# Nanobody mutants against sirohydrochlorin cobaltochelatase

The target is sirohydrochlorin cobaltochelatase from Planctomycetota, possibly a single domain of it: MTTDPTVGVVLVDHGSRREESNAMLLEVAAMFAQSSPYTIIEPAHMELAEPTLQTAFDRCIARGAEQIVVHPYFLLPGNHSREDIPRLAAEAAARRPDVPYVVTEPLGLHPLLGQVIRDRIAAALAENS

The starting nanobody, numbered sequentially rather than by an antibody scheme: EVQLVESGGGLVQPGGSLTLSCAASGSIFPLYFMAWYRQAPGKKRELVAGIFSGGSTLYMDSVKGRFTISRDNAKNSVYLQMNSLRAEDTAVYYCAALGYYSGSIQNFYWGQGTLVTVSS

Structure prediction before any mutation:
């Protein structure tokens, strides 16, 4: 019997007027679900598109999450990841005060991103040889 | 740890006014989202009003225009001015605090509650 709370993950980006960009986040969420131990994963957009961060928070809870982890899907820290996302998460939590949450750092500086960069460079060089 | 002490509850007639106060201790008050919740008998606790450290506010629809939340960072206090009170506003009112910066698990801190009764 596990004592760990059921975790819901919210992956949140800025949001876009372009549906293609918003759809990419859904694909990121699906990819992450295939390769991670987290079974409750919901996409969210900070603005400009549904689902909002409030909607994603509510969906995680409806799916049985006992704790929410909000991950800003941004490359680098900035006002959005340091100010806007924490405030929006607090607004969502204010309506669901029984559920603890945390906002993580964005992708930022991480060795695995270096591997992605190398893969992209290698692919481009191969296509133009 | 944050400790919250509410005051100002009591019996009031419909149409009347009350001011609730909440004193916070043991924390960095200016960095917290401060809020009032209420719980009527047999109902779930619900958000009434909230105020962020920067001054922006949230209100439930049924209290907009009647209730005003404010904060005084120098006194580590938050206030709820309740005007045009109605019977359905009868509840125990709770002060709540939430830190909302990244990197830490956030849980609400709760006061003990103060009873507001709106009755003839």
């Amino acid at each position: 019997m596990t004592t760990d709370p059921t975790v819901g993950v919210v992956l949140v980006d800025h949001g876009s007027r372009r549906e293609e960009s918003n759809a990419m986040l859904l694909e990121v969420a699906a990819m992450f679900a295939q390769s991670s131990p987290y079974t409750i994963i919901e996409p969210a957009h900070m603005e400009l598109a549904e689902p909002t961060l409030q909607t994603a928070f509510d969906r995680c809870i409806a799916r049985g999450a006992e704790q929410i982890v909000v991950h800003p899907y941004f490359l680098l820290p900035g006002n959005h990841s340091r100010e806007d996302i924490p405030r929006l998460a607090a607004e969502a939590a204010a309506r669901r005060p029984d559920v603890p949450y945390v906002v993580t750092e964005p992708l930022g500086l991480h060795p695995l991103l270096g591997q992605v960069i190398r893969d992209r460079i290698a692919a481009a060089l191969a296509e133009n040889s | 740890e944050v400790q919250l002490v509410e005051s100002g509850g009591g019996l009031v007639q419909p149409g009347g006014s009350l001011t609730l106060s909440c004193a916070a201790s043991g924390s960095i008050f200016p960095l917290y989202f401060m809020a009032w919740y209420r719980q009527a008998p047999g109902k779930k606790r619900e958000l009434v009003a909230g105020i962020f450290s920067g001054g922006s506010t949230l209100y439930m629809d049924s209290v907009k225009g009647r209730f005003t939340i404010s904060r005084d960072n120098a006194k580590n206090s938050v206030y709820l001015q309740m005007n045009s009170l109605r019977a359905e506003d009868t509840a125990v009112y709770y002060c709540a605090a939430l830190g909302y910066y990244s990197g830490s698990i956030q849980n609400f801190y709760w006061g003990q509650g103060t009873l507001v009764t709106v009755s003839s």

All structures and binding changes here are predicted by a computational model, and none is measured.

## 1. F52->Y + S104->F

The binder's F52, in CDR2, rests against target R87, A90 and E91, while its S104, in CDR3, only grazes target Y101 and V102. What happens when both grow?

Computed binding goes down sharply, and the starting design remains the incumbent. The model cannot place this mutant reliably. The added hydroxyl at 52 may be hard to accommodate, or the new ring at 104 may crowd the target, but the two effects cannot be separated.

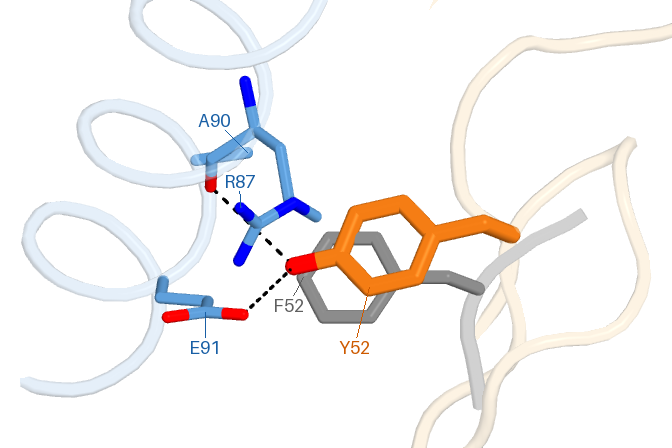
F52->Y beside target R87, A90 and E91, with the old side chain in gray, the new one in orange and target residues in blue. The close-ups each come from a single predicted structure, whose polar contacts are dashed; some don't hold up in repeat predictions, and the text doesn't count them.

## 2. L98->W + G99->M

In the binder's CDR3, L98 contacts target A90 and Y101, and G99 brushes that same tyrosine. How do larger hydrophobic side chains fare here?

The pair sends computed binding far down, leaving no dependable binding geometry. Tryptophan may overfill the space between the target's helix and strand, and methionine may restrict a loop that needs glycine's flexibility. Either could be responsible.

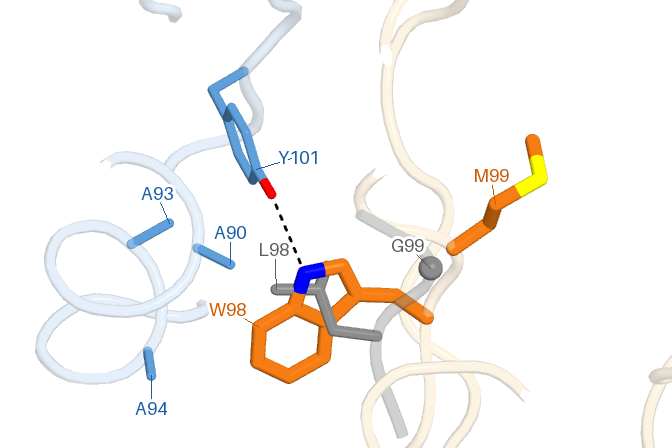
L98->W + G99->M with target A90, A93, A94 and Y101.

## 3. F108->E

The binder's F108, in CDR3, covers A93 and A94 on the target's helix and P97 in the following loop. What does glutamate do in its place?

Computed binding goes down steeply, and the predicted complex is too uncertain to show new contacts. Alanine and proline side chains offer a carboxylate no partner, so the mutation probably trades nonpolar packing for the cost of burying a charge.

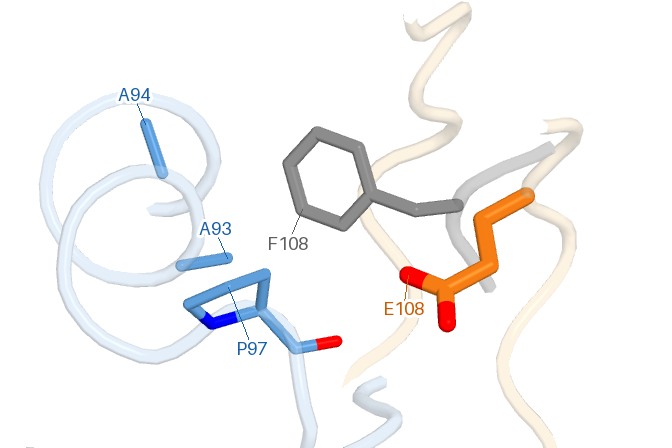
F108->E laid onto the earlier design's pose, with target A93, A94 and P97.

## 4. F108->V

Valine is nonpolar like phenylalanine, but shorter and branched. How does it compare with the binder's F108 against target A93, A94 and P97?

Computed binding goes down by a wide margin, with no trustworthy placement of the binder. Hydrophobic character alone appears insufficient: valine probably lacks the reach and broad face needed to cover this patch.

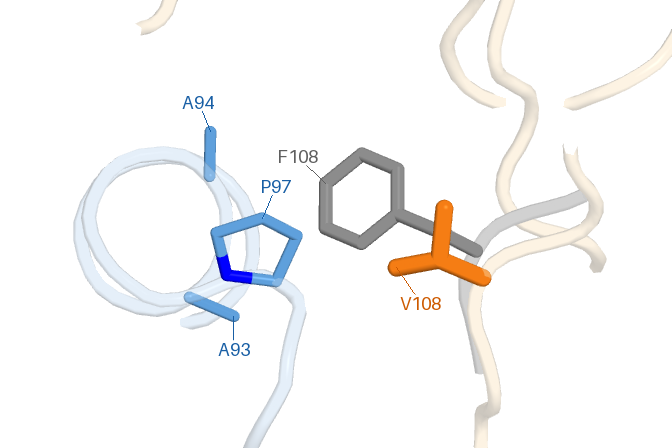
F108->V with target A93, A94 and P97.

## 5. L98->Y

The binder's L98 lies against target A90 and Y101. What follows when it becomes tyrosine and the neighboring glycine stays?

Computed binding again goes far down, and the model settles on no reliable arrangement. A mutation at 98 is thus enough for a large loss. Both this result and the tryptophan mutant fit a space that accepts leucine but is too tight for a large, rigid ring.

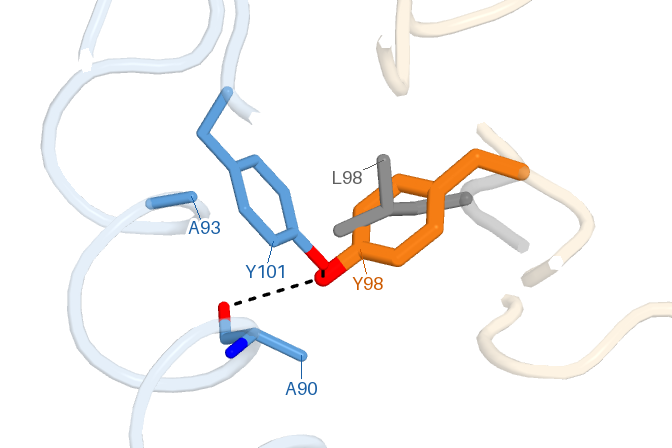
L98->Y with target A90, A93 and Y101.

## 6. F52->H + L58->D

In CDR2, the binder's F52 meets target R87, A90 and E91, and its L58 also leans on E91. What is the effect of making both positions polar?

Computed binding goes down heavily, and the new contacts cannot be read with confidence. Histidine offers a smaller, less hydrophobic ring, while aspartate could repel target E91. Both explanations are plausible, and this mutant isolates neither.

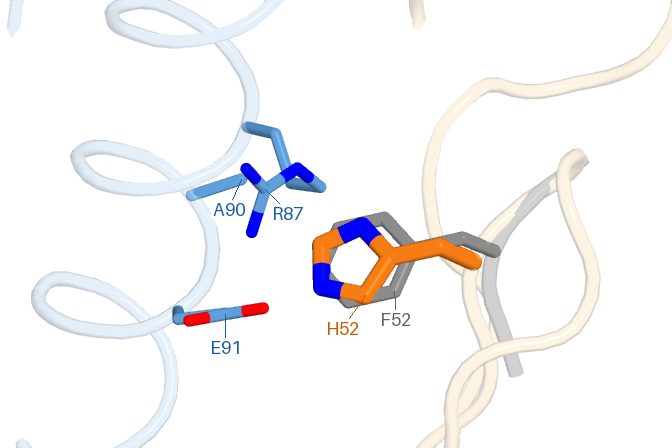
F52->H with target R87, A90 and E91.

## 7. Y32->N + Q106->F

The binder's Y32, in CDR1, has no persistent target contact. Its Q106, in CDR3, lies against target Y101, and their backbones share a hydrogen bond. What comes of removing one ring and adding another?

Computed binding goes down a long way, with the binder's position left uncertain. Phenylalanine might disturb the backbone pairing, or the lost tyrosine might have supported the binder's loops. The loss cannot be assigned to either mutation.

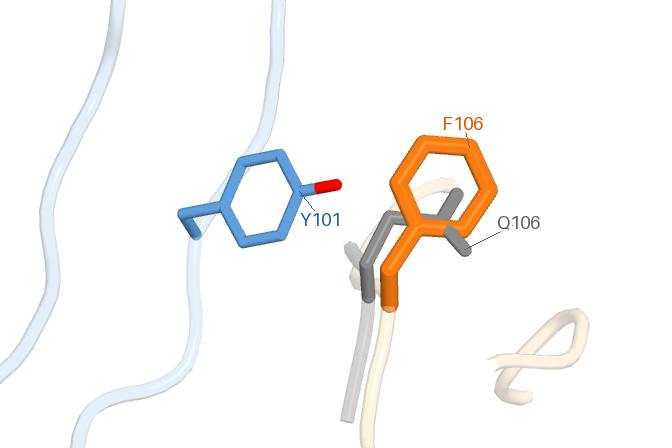
Q106->F with target Y101.

## 8. F108->D

The ring of binder F108 sits over target A93, A94 and P97. How does a short acidic side chain behave there?

As with glutamate, computed binding goes down sharply, and no credible complex emerges. Aspartate likely combines two drawbacks, too little reach and a charge facing a nonpolar surface.

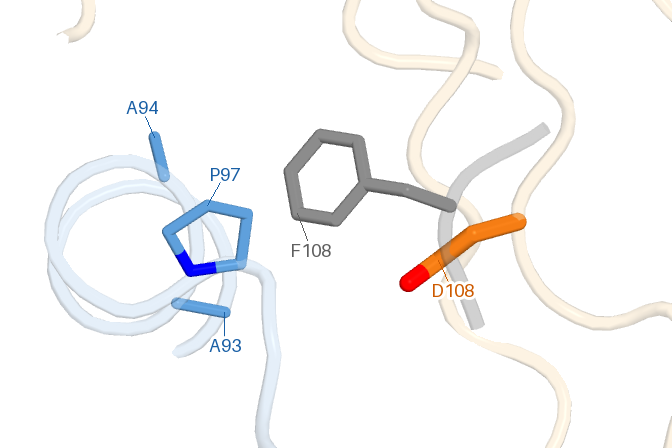
F108->D superimposed on the earlier design's pose, with target A93, A94 and P97.

## 9. F52->K

The binder's F52 touches a basic, a nonpolar and an acidic target residue: R87, A90 and E91. What does lysine make of these surroundings?

It takes computed binding far down, and the prediction gives no firm contacts. Lysine could in principle pair with target E91, but it would also lie near R87. Losing the flat ring against the helix probably outweighs any attraction.

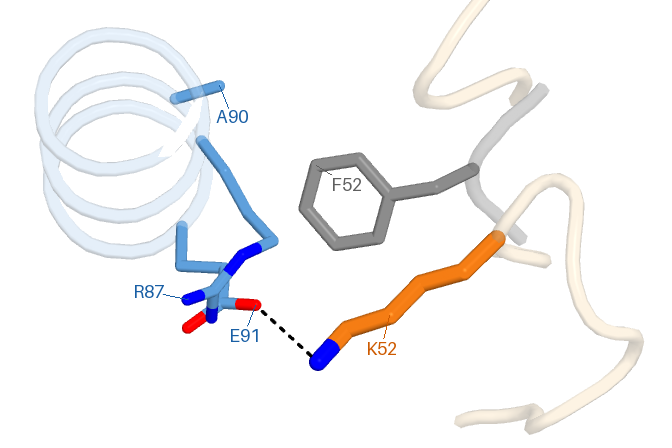
F52->K with target R87, A90 and E91.

## 10. F108->K

Lysine carries a positive charge at the end of a long hydrocarbon chain. What happens when it replaces binder F108 against target A93, A94 and P97?

Computed binding goes down steeply, without a dependable docking geometry. Since both signs of charge and the smaller valine all lose, the simplest inference is that this patch favors a large nonpolar surface.

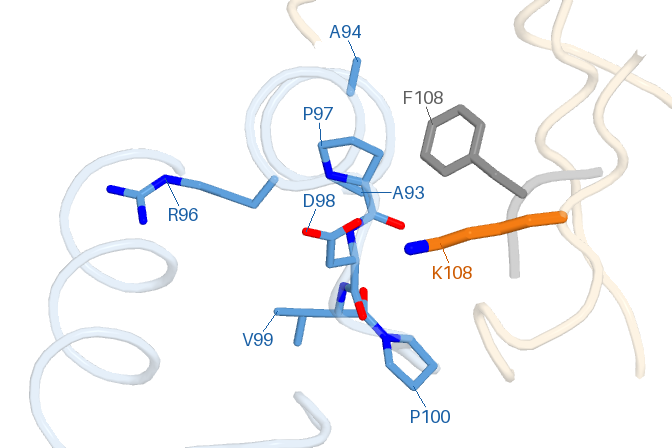
F108->K laid onto the earlier design's pose, with target A93, A94 and R96 through P100.

## 11. F33->N

The binder's F33, in CDR1, rests on target A94. How does the interface respond to a small amide there?

Computed binding goes down greatly, and the model is unsure where the binder sits. Asparagine cannot hydrogen-bond to an alanine's methyl group, so it probably makes a poor cover for this part of the helix.

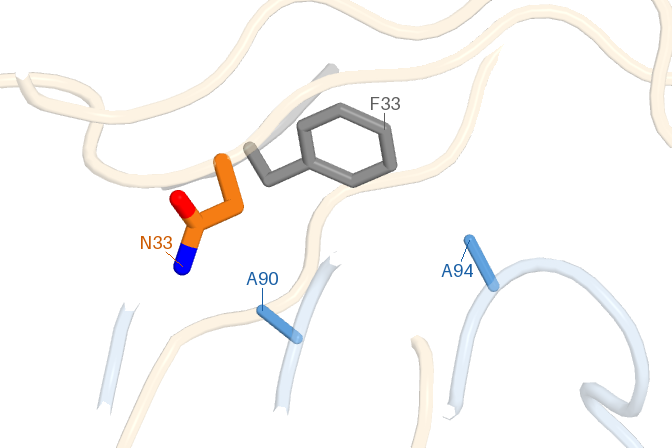
F33->N with target A90 and A94.

## 12. Y100->L

The binder's Y100, in CDR3, lies along target P86, R87 and A90 in the helix. What changes with leucine?

Computed binding holds about level, and the starting design stays the incumbent. Leucine only skims target P86, A90 and Y101, and binder S102 loses its contact with target V103. These thinner contacts carry no evident cost, which suggests that the tyrosine's packing on the helix contributes little.

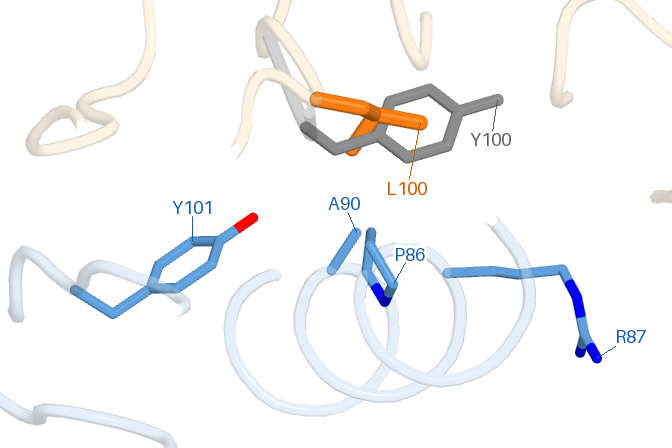
Y100->L with target P86, R87, A90 and Y101.

## 13. F52->Q

Glutamine is neutral and can both donate and accept hydrogen bonds. How does it do in place of binder F52, next to target R87, A90 and E91?

Computed binding goes far down, and no reliable interface is predicted. Every replacement tried at 52 adds polarity and loses, though only lysine and glutamine are tested alone. The site probably acts as a nonpolar surface, formed by target A90 and the hydrocarbon stems of its charged neighbors.

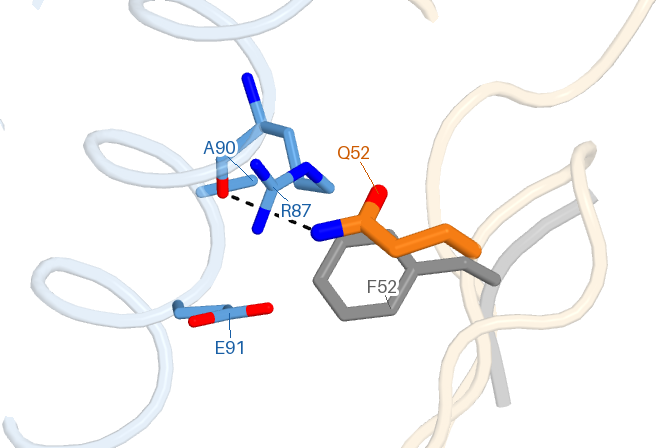
F52->Q with target R87, A90 and E91.

## 14. S102->V

The binder's S102, in CDR3, contacts V103 on a target strand. What results from exchanging this small polar residue for a branched nonpolar one?

Computed binding goes up sharply, and this mutant becomes the incumbent. The new valine has no persistent target contact. Elsewhere, binder Y32 gains a hydrogen bond to the backbone of target R87, while binder Y100 loses its packing against target R87 and A90.

The valine's own contacts do not explain the gain. Because valine favors extended backbones, it may shape CDR3 in a way that seats the binder better.

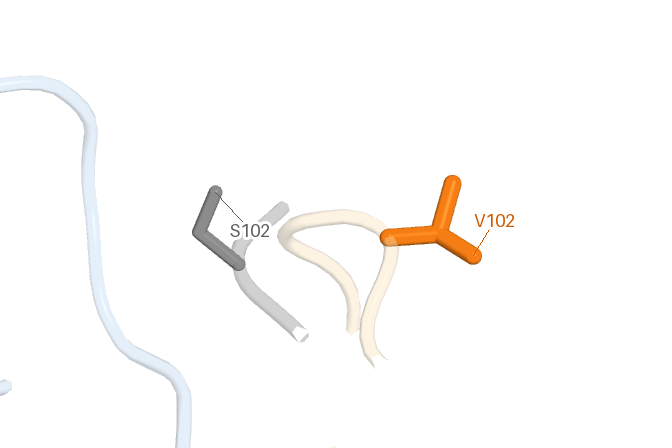
S102->V with the old binder laid onto the new pose and no target residue near enough to draw.

## 15. F33->L + Q106->S

The incumbent now carries S102->V. Its F33 contacts target A94, and its Q106 lies against target Y101 with a hydrogen bond between their backbones. What happens when both side chains shrink?

Computed binding goes up, and both mutations are kept. Binder L33 only brushes target A90 and A94, while S106 retains the backbone bond and the contact with target Y101. New packing appears between binder Y32 and target A90, binder Y100 and target V103, and binder V102 and target T104.

Smaller side chains may let the loops settle closer, with leucine preserving the nonpolar character that asparagine lacks. Neither mutation can be credited alone.

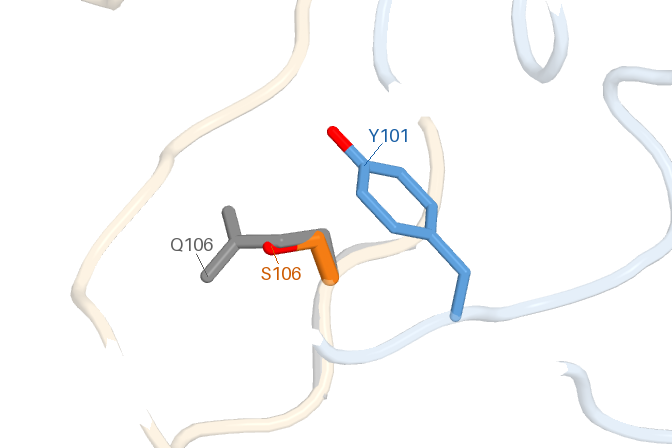
Q106->S with target Y101.

## What the predictions favor

The best design carries F33->L + S102->V + Q106->S, with a confidently predicted interface and computed binding far above that of the start.

Its sequence: EVQLVESGGGLVQPGGSLTLSCAASGSIFPLYLMAWYRQAPGKKRELVAGIFSGGSTLYMDSVKGRFTISRDNAKNSVYLQMNSLRAEDTAVYYCAALGYYVGSISNFYWGQGTLVTVSS

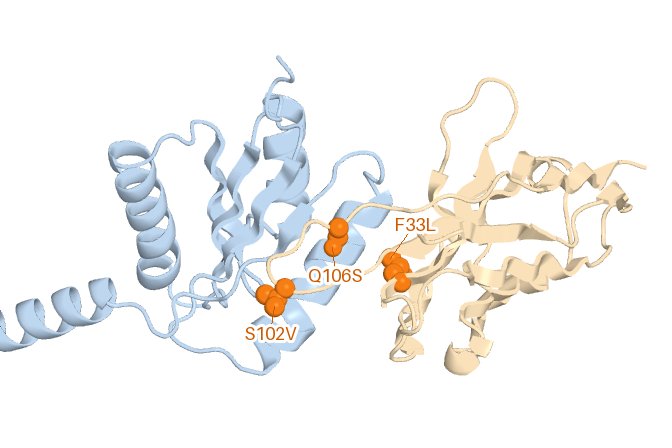
The whole final complex, with the target in pale blue, the binder in pale orange and the side chains that differ from the start as orange spheres.

The predictions favor nonpolar cover along the target's helix and adjoining loop. Phenylalanine is preferred at binder 52, against target R87, A90 and E91, and at binder 108, against target A93, A94 and P97. Leucine suits binder 98, between target A90 and Y101. The binder's Y37, L47, L58 and W110 extend this cover, and its Y32 and Y37 hydrogen-bond to the backbones of target R87 and A94, respectively.

Along the target's strand, the model favors backbone pairing, from binder G103 to target V103 and from binder S106 to target Y101. Valine is preferred to serine at binder 102, and leucine at 33 with serine at 106 is favored as a pair. Binder position 100 tolerates leucine in the starting design.

The predictions argue against polar or charged residues at binder 52, charged or small ones at 108, large rings at 98 and asparagine at 33.